User: How can a small binder cover a helical surface where leucines and aromatic rings lie among charged side chains?

The target is a kinesin light chain sequence from Rotaria: MLKLGEFHQAEDIFGTQLNFENEKTWCSQAHLNHQLGYVYSHKGDYTTALSHYKKALEMEQNYVAEDDSSLATTYKNIAGVHHSMGKYSSALSFYRKALHADHPLLDTTYNNLGSVHSSMGDYVAALDFYKTTFTMREKSLLPNHPDFGTINNNIGTAYSSLGDDRTALSYY

The starting minibinder is: SPKSLEEYVEEVSKAGKSDDPKERRSIAYLVLELVNVIDKLIEDGKITPELVEKLLKEYKDSPEVRAFLTLVDLFLQQ

Computed backbone of the complex, before any changes:
């Protein structure tokens, strides 16, 4: 995980590279804008992050099919920024668009849908998405993979938020 | 011919209850398959809010089906 100072260094590097890539290819520009969106999102500058992600999305839409995995990744990242801004309806809309782009991150998108519903206070829906994420991951990961710990923690948090602390403890 | 929403939901329910890990992972493939045809099924009137509500009642004990149908609702709201 990058610290704040590391994000400023990354911002300078990618910004300089983006200027060079403006003279080369649209695909390179889309990639650099995507990276800048990621950097600004982690700095908490959500407006700037969205600006870069939307530029990347426009470029990708001109060069790839609607079901391309790069679009799914970009839609997922845009949804994450909206979630961080408390714009839950927008976050859900972009996660829906990520699902239209066929890609192998479906279990991650389900987990993120659970997190948006949790932030909205809909802990039943959150729990449903988290349990389905667990079902999708159950044999695709090695024992002790961090994603098992993460999804179990999410399930426990949902149960605790519903007031079922006994069940929550069984997932921690 | 394409599967109906009812058929998708039944397969998701069976997959969620299965002890076979391969069957449980099929939920991801069922979701991906539905997403590819869901806009047409909605346009043709084969997926409606009333059908989703009916299926939620029928499969109320399956968190996998409830998540699946919550997802379908997102597409209905577009």
């Amino acid at each position: 995980m990058l610290k704040l100072g590391e994000f400023h260094q990354a911002e300078d590097i990618f910004g300089t590279q983006l200027n060079f890539e403006n003279e080369k290819t649209w695909c390179s520009q889309a990639h650099l804008n995507h990276q800048l969106g990621y950097v600004y999102s982690h700095k908490g500058d959500y407006t700037t992050a969205l600006s870069h992600y939307k530029k990347a999305l426009e470029m990708e839409q001109n060069y790839v099919a609607e079901d391309d995995s790069s679009l799914a990744t970009t839609y997922k990242n845009i949804a994450g920024v909206h979630h961080s801004m408390g714009k839950y309806s927008s976050a859900l809309s972009f996660y829906r668009k990520a699902l239209h782009a066929d890609h192998p991150l479906l279990d991650t998108t389900y987990n993120n849908l659970g997190s948006v519903h949790s932030s909205m206070g809909d802990y039943v829906a959150a729990l449903d998405f988290y349990k389905t994420t667990f079902t999708m991951r159950e044999k695709s990961l090695l024992p002790n993979h961090p994603d098992f710990g993460t999804i179990n923690n999410n399930i426990g948090t949902a149960y605790s938020s519903l007031g079922d602390d006994r069940t929550a403890l069984s997932y921690y | 011919s394409p599967k109906s929403l009812e058929e998708y939901v039944e397969e998701v329910s069976k997959a969620g209850k299965s002890d076979d890990p391969k069957e449980r992972r099929s939920i991801a493939y069922l979701v991906l398959e539905l997403v590819n045809v869901i806009d047409k099924l909605i346009e043709d009137g084969k997926i409606t809010p009333e059908l989703v509500e009916k299926l939620l009642k029928e499969y109320k004990d399956s968190p996998e089906v409830r998540a699946f149908l919550t997802l379908v609702d997102l597409f209905l709201q577009q």

Model: It has to bury the oily groups while leaving the charges a partner or access to water. This binder meets the site with helices 2 and 4. All structures and binding effects here are computed, and none is measured. Swapped residues are always the binder's, and the partners they touch are the target's.

User: The first step changes aspartate 39 to asparagine, leucine 71 to glutamate and leucine 74 to glutamate. Asp39 hydrogen-bonds to His100, Leu71 touches Leu99 and Tyr110, and Leu74 touches Leu92 and Arg96. What happens?

Model: The variant scores below the start, and the model cannot place it reliably. Burying two carboxylates where leucines sat is a likely cost, though no swap is isolated.

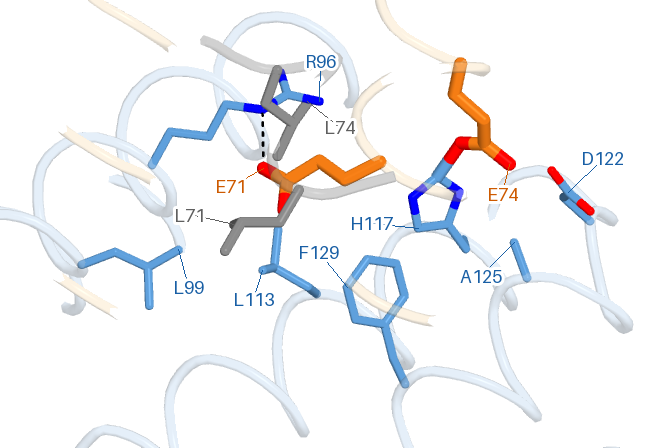
Leucines 71 and 74 to glutamate near target Arg96, Leu99 and Phe129, with old side chains gray, new ones orange and target residues blue. Dashes in these pictures mark polar contacts in a single prediction; a bond that most other predictions lack is treated as absent in the text.

User: What about arginine 24 to asparagine with leucine 71 to arginine? Arg24 touches Thr135 and forms a salt bridge with Glu138, while Leu71 lies against Leu99 and Tyr110.

Model: This is expected to reduce affinity, and no dependable pose emerges. Losing the salt bridge and pushing a charge into a nonpolar patch could both contribute.

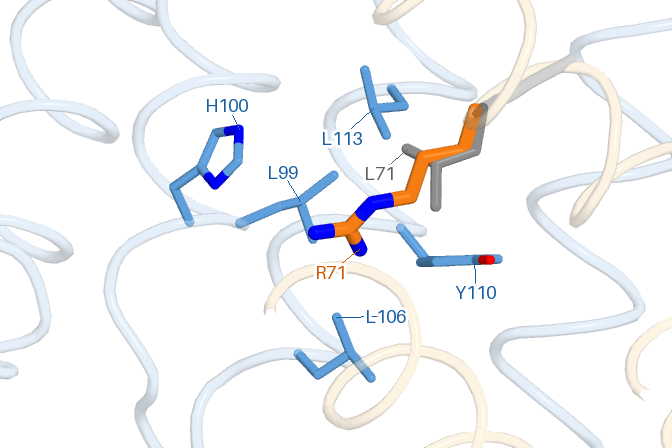
Leucine 71 to arginine, overlaid on the earlier pose near target Leu99, Leu106 and Tyr110.

User: And arginine 25 to histidine with valine 31 to alanine? Arg25 grazes Lys139, and Val31 rests on Leu106 and Tyr110.

Model: The pair is computed to be unfavorable. Its placement is uncertain, but alanine may be too short to fill valine's space.

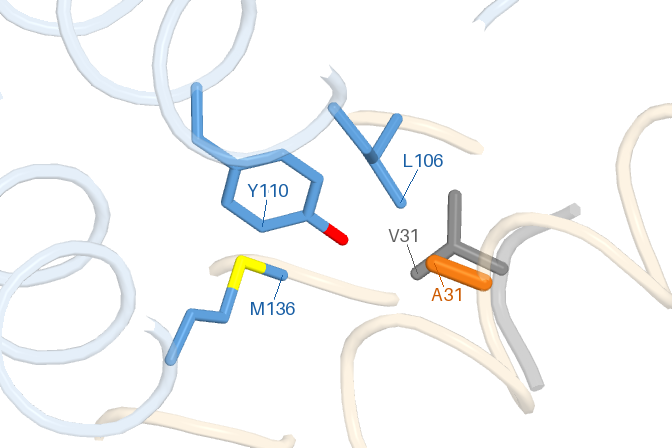
Valine 31 to alanine, beside target Leu106, Tyr110 and Met136.

User: On helix 4, take threonine 70 to asparagine, leucine 74 to valine and glutamine 77 to glutamate. Thr70 touches Phe129, Leu74 reaches Leu92 and Arg96, and Gln77 has no steady partner.

Model: By the model, this is less likely to bind than the start, and it has no clear pose. Valine's shorter reach and asparagine's greater polarity may loosen the packing, and neither favors a helix.

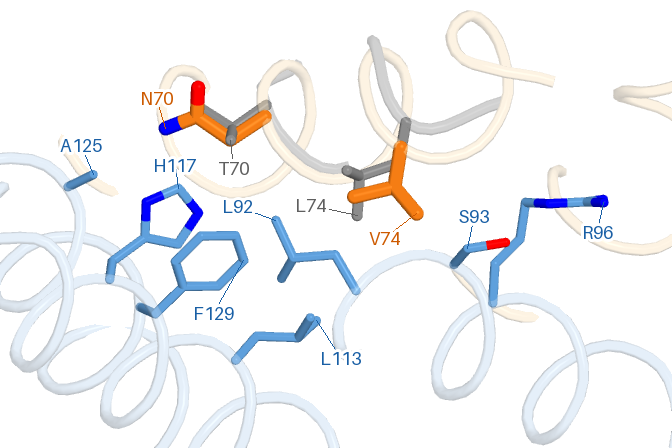
Leucine 74 to valine and threonine 70 to asparagine, near target Leu92, Arg96 and Phe129.

User: What of arginine 66 to histidine, alanine 67 to arginine and phenylalanine 75 to lysine? Arg66 forms a salt bridge with Asp128, Ala67 meets Asp128 and Phe129, and Phe75 contacts Arg96, Leu99 and His100.

Model: They are predicted to be harmful, so the start remains the best design so far. Without a trustworthy pose, a lost salt bridge, crowding at 67 and a missing ring are all possible causes.

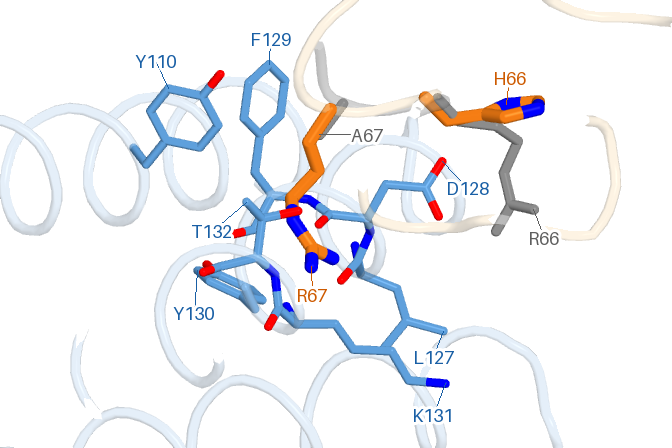
Alanine 67 to arginine and arginine 66 to histidine, overlaid on the earlier pose near target Asp128 and Phe129.

User: Next come alanine 28 to arginine, leucine 32 to isoleucine and lysine 57 to glutamate. Ala28 brushes Leu106 and Met136, Leu32 touches Leu106, and Lys57, on helix 3, makes no lasting contact.

Model: This step is expected to enhance affinity greatly, and all three swaps carry forward. Arg28 lies against Met136, Ile32 meets His103, and the binder's Arg25 now reaches Met136 too. Glu57 has no partner. Long arginine side chains covering the methionine may explain the gain, but no swap can take sole credit.

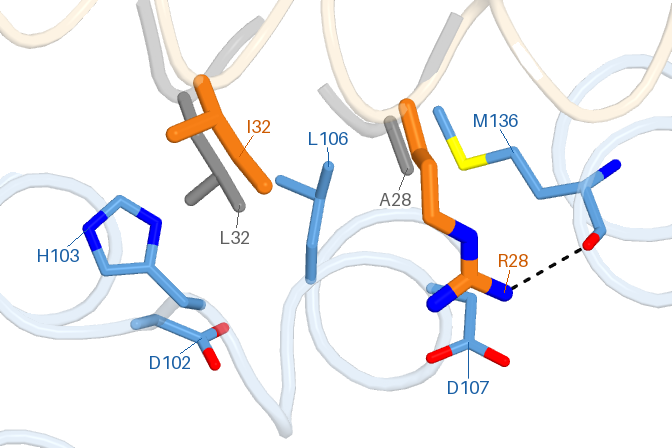
Alanine 28 to arginine and leucine 32 to isoleucine, near target His103, Leu106 and Met136.

User: What about glutamate 10 to lysine on helix 1 and isoleucine 38 to valine on helix 2? Neither old residue touches the target consistently.

Model: The variant scores above the best design so far and replaces it. Val38 just grazes His100 and Lys10 has no steady partner, so the contacts do little to explain this.

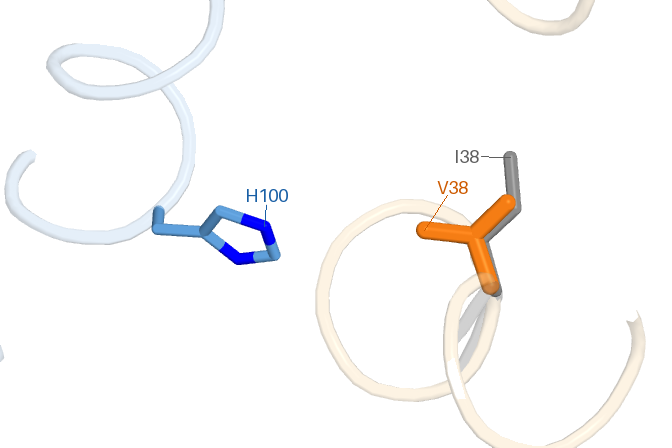
Isoleucine 38 to valine, beside target His100.

User: Now take arginine 66 to lysine and phenylalanine 75 to aspartate. Arg66 pairs with Asp128, and Phe75 covers Arg96, Leu99 and His100.

Model: That is computed to be strongly unfavorable, with no reliable placement. Lysine keeps the positive charge, so trading a broad ring for a small acid seems the larger cost, though the two are not separated.

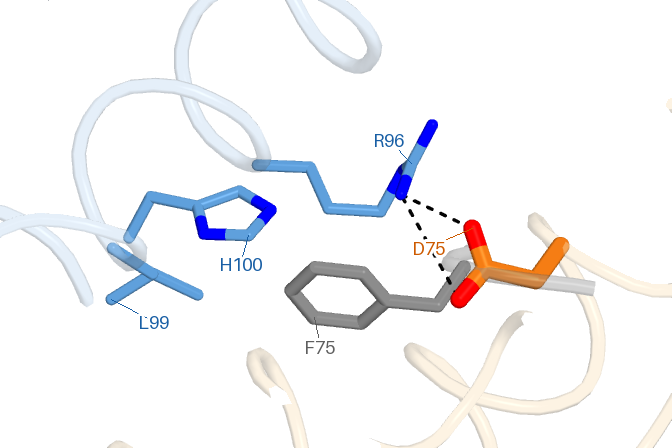
Phenylalanine 75 to aspartate, near target Arg96, Leu99 and His100.

User: How do isoleucine 32 to phenylalanine and aspartate 39 to serine fare? Ile32 touches His103, and Asp39 hydrogen-bonds to His100.

Model: They are expected to reduce affinity. Phe32 reaches both His103 and Leu106, but Ser39 loses the hydrogen bond and the binder's Phe75 slips off Leu99. Those losses seem to outweigh the added contact.

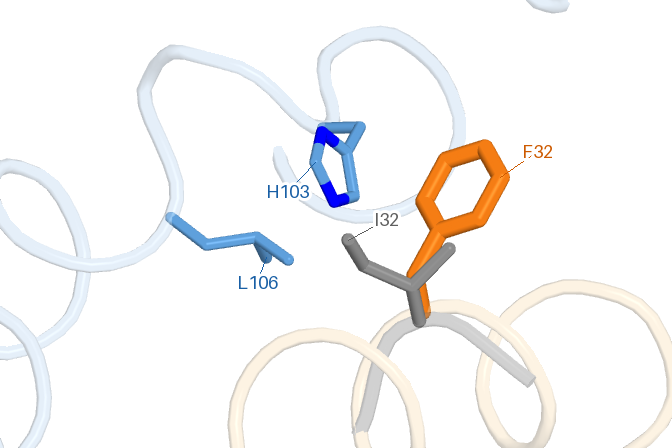
Isoleucine 32 to phenylalanine, beside target His103 and Leu106.

User: And arginine 28 to alanine with valine 31 to serine? In the current model, Arg28 touches Met136 and forms a salt bridge with Asp107, while Val31 sits on Leu106 and Tyr110.

Model: By the model, binding becomes far less likely, and the pose is unresolved. Both side chains shrink, probably uncovering nonpolar surface that serine's hydroxyl suits poorly.

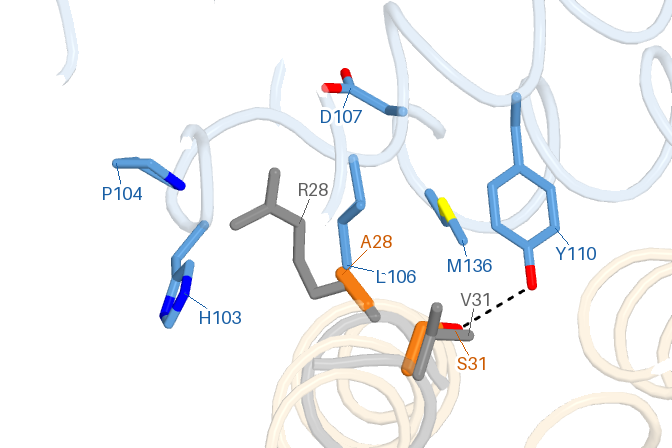
Arginine 28 to alanine and valine 31 to serine, near target Leu106, Asp107, Tyr110 and Met136.

User: What about isoleucine 27 to asparagine and phenylalanine 75 to tyrosine? Ile27 skims Thr132, Thr135 and Met136, and Phe75 spans Arg96, Leu99 and His100.

Model: This scores far below the best design so far. Asn27 makes no steady contact, Tyr75 keeps only Arg96, and the binder's Leu74 loses its contact with that arginine. The added hydroxyl may displace the ring, although the polar swap at 27 could also matter.

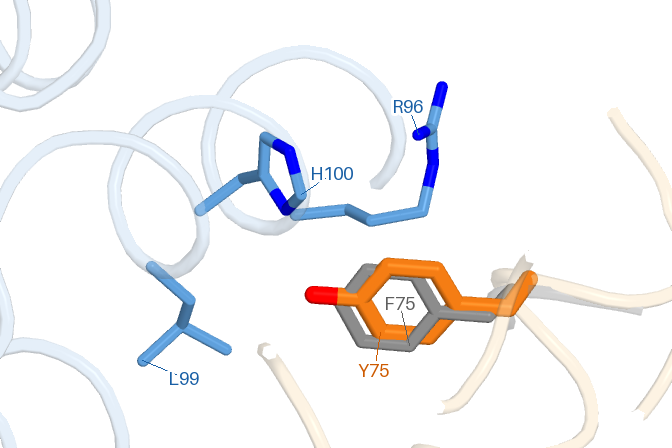
Phenylalanine 75 to tyrosine, near target Arg96, Leu99 and His100.

User: Consider asparagine 36 to lysine and phenylalanine 68 to leucine. Asn36 lightly touches His103, as Phe68 does Tyr110.

Model: Together they are predicted to be helpful, and both are kept. Lys36 settles against His103, Leu68 still only brushes Tyr110, and the binder's Glu64 gains contact with Thr132. Lysine's longer chain may cover the histidine better, or the smaller leucine may ease the seating of helix 4.

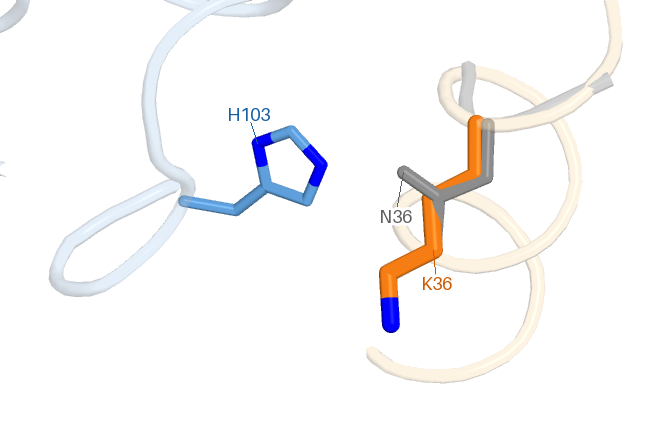
Asparagine 36 to lysine, beside target His103.

User: What follows from leucine 71 to tyrosine and glutamine 78 to glutamate? Leu71 contacts Leu99 and Tyr110, and Gln78, at the chain's end, touches Arg96.

Model: The pair is expected to reduce affinity sharply. Tyr71 touches Arg96 and Leu99 and hydrogen-bonds to the Arg96 backbone, but leaves Tyr110. Glu78 stays against Arg96. The new bond apparently fails to make up for leucine's fit, though the added charge may contribute.

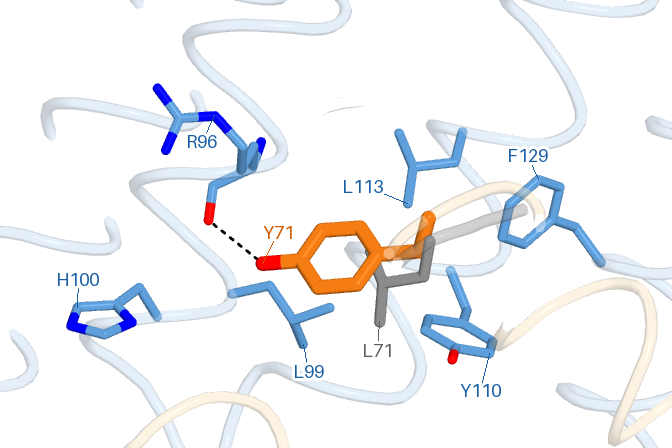
Leucine 71 to tyrosine, near target Arg96, Leu99 and Tyr110.

User: And arginine 28 to alanine with alanine 67 to glycine? Arg28 lies on Met136, and Ala67 on Asp128 and Phe129.

Model: This step is predicted to be very harmful. Ala28 only skims Leu106 and Met136, as Gly67 does Tyr110, Asp128 and Phe129. The binder's Arg24 gains Thr135 and its Lys36 forms a salt bridge with Asp102, but Arg25 loses a hydrogen bond to the Glu138 backbone, Ile32 leaves His103, and Pro63 leaves Asp128. Trimming both helices probably loosens the fit, and glycine may also destabilize helix 4.

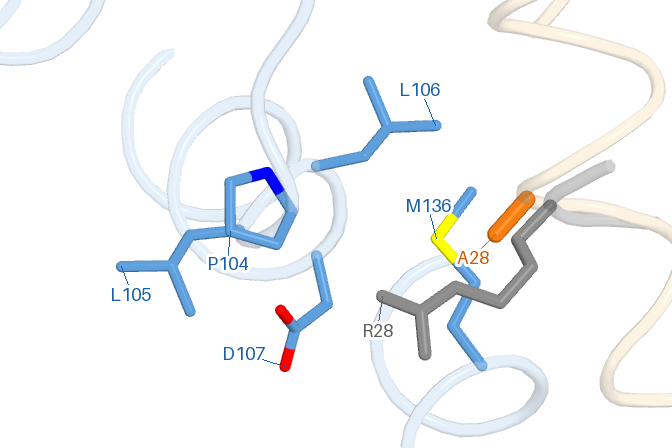
Arginine 28 to alanine, near target Leu106, Asp107 and Met136.

User: How about leucine 68 to valine and phenylalanine 75 to leucine? Leu68 brushes Tyr110, and Phe75 rests on Arg96, Leu99 and His100.

Model: These swaps are computed to be highly unfavorable. Val68 still grazes Tyr110 and the binder's Arg28 gains a hydrogen bond to the Pro104 backbone, but Leu75 holds only Arg96. Leucine probably lacks the ring's breadth, though valine's weaker helix preference may play a part.

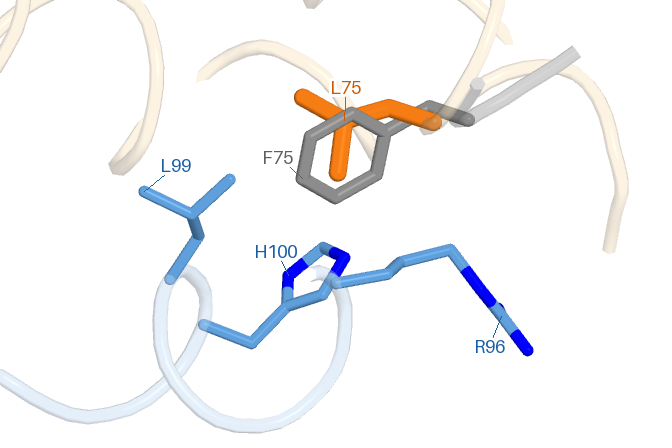
Phenylalanine 75 to leucine, near target Arg96, Leu99 and His100.

User: Which design comes out best overall?

Model: The one carrying Lys10, Arg28, Ile32, Lys36, Val38, Glu57 and Leu68. It scores far above the start, and its interface is predicted with confidence.

Its sequence is: SPKSLEEYVKEVSKAGKSDDPKERRSIRYLVIELVKVVDKLIEDGKITPELVEKLLEEYKDSPEVRALLTLVDLFLQQ

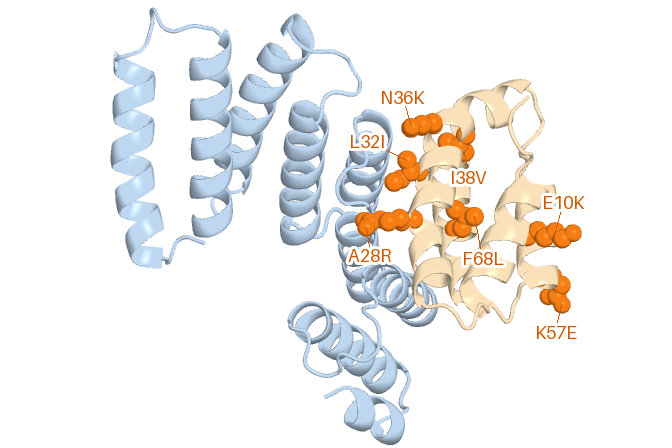
The final complex, with the target pale blue, the binder pale orange and side chains that differ from the start as orange spheres.

User: So what does this target want from a binder?

Model: The predictions favor a closely fitted nonpolar core: the binder's Val31 on Leu106 and Tyr110, Val35 on Leu99, Leu71 on Leu99 and Tyr110, and Leu74 on Leu92 and Arg96. A small Ala67 sits against Phe129, and Phe75 spans Arg96, Leu99 and His100. Every variant replacing that phenylalanine scores lower, even with tyrosine or leucine.

Around the core, they favor long side chains, with the binder's Arg25 and Arg28 over Met136 and its Lys36 joining Ile32 at His103. Polar partners complete the rim: the binder's Arg24 with Glu138, Asp39 with His100, Glu64 with Thr135 and Arg66 with Asp128.

Because the swaps come in groups, each position's preference is an inference. Still, the predictions argue against putting charges or hydroxyls in the core, shrinking positions 28, 31, 67 or 74, crowding position 67, and giving up nonpolar packing for a new hydrogen bond.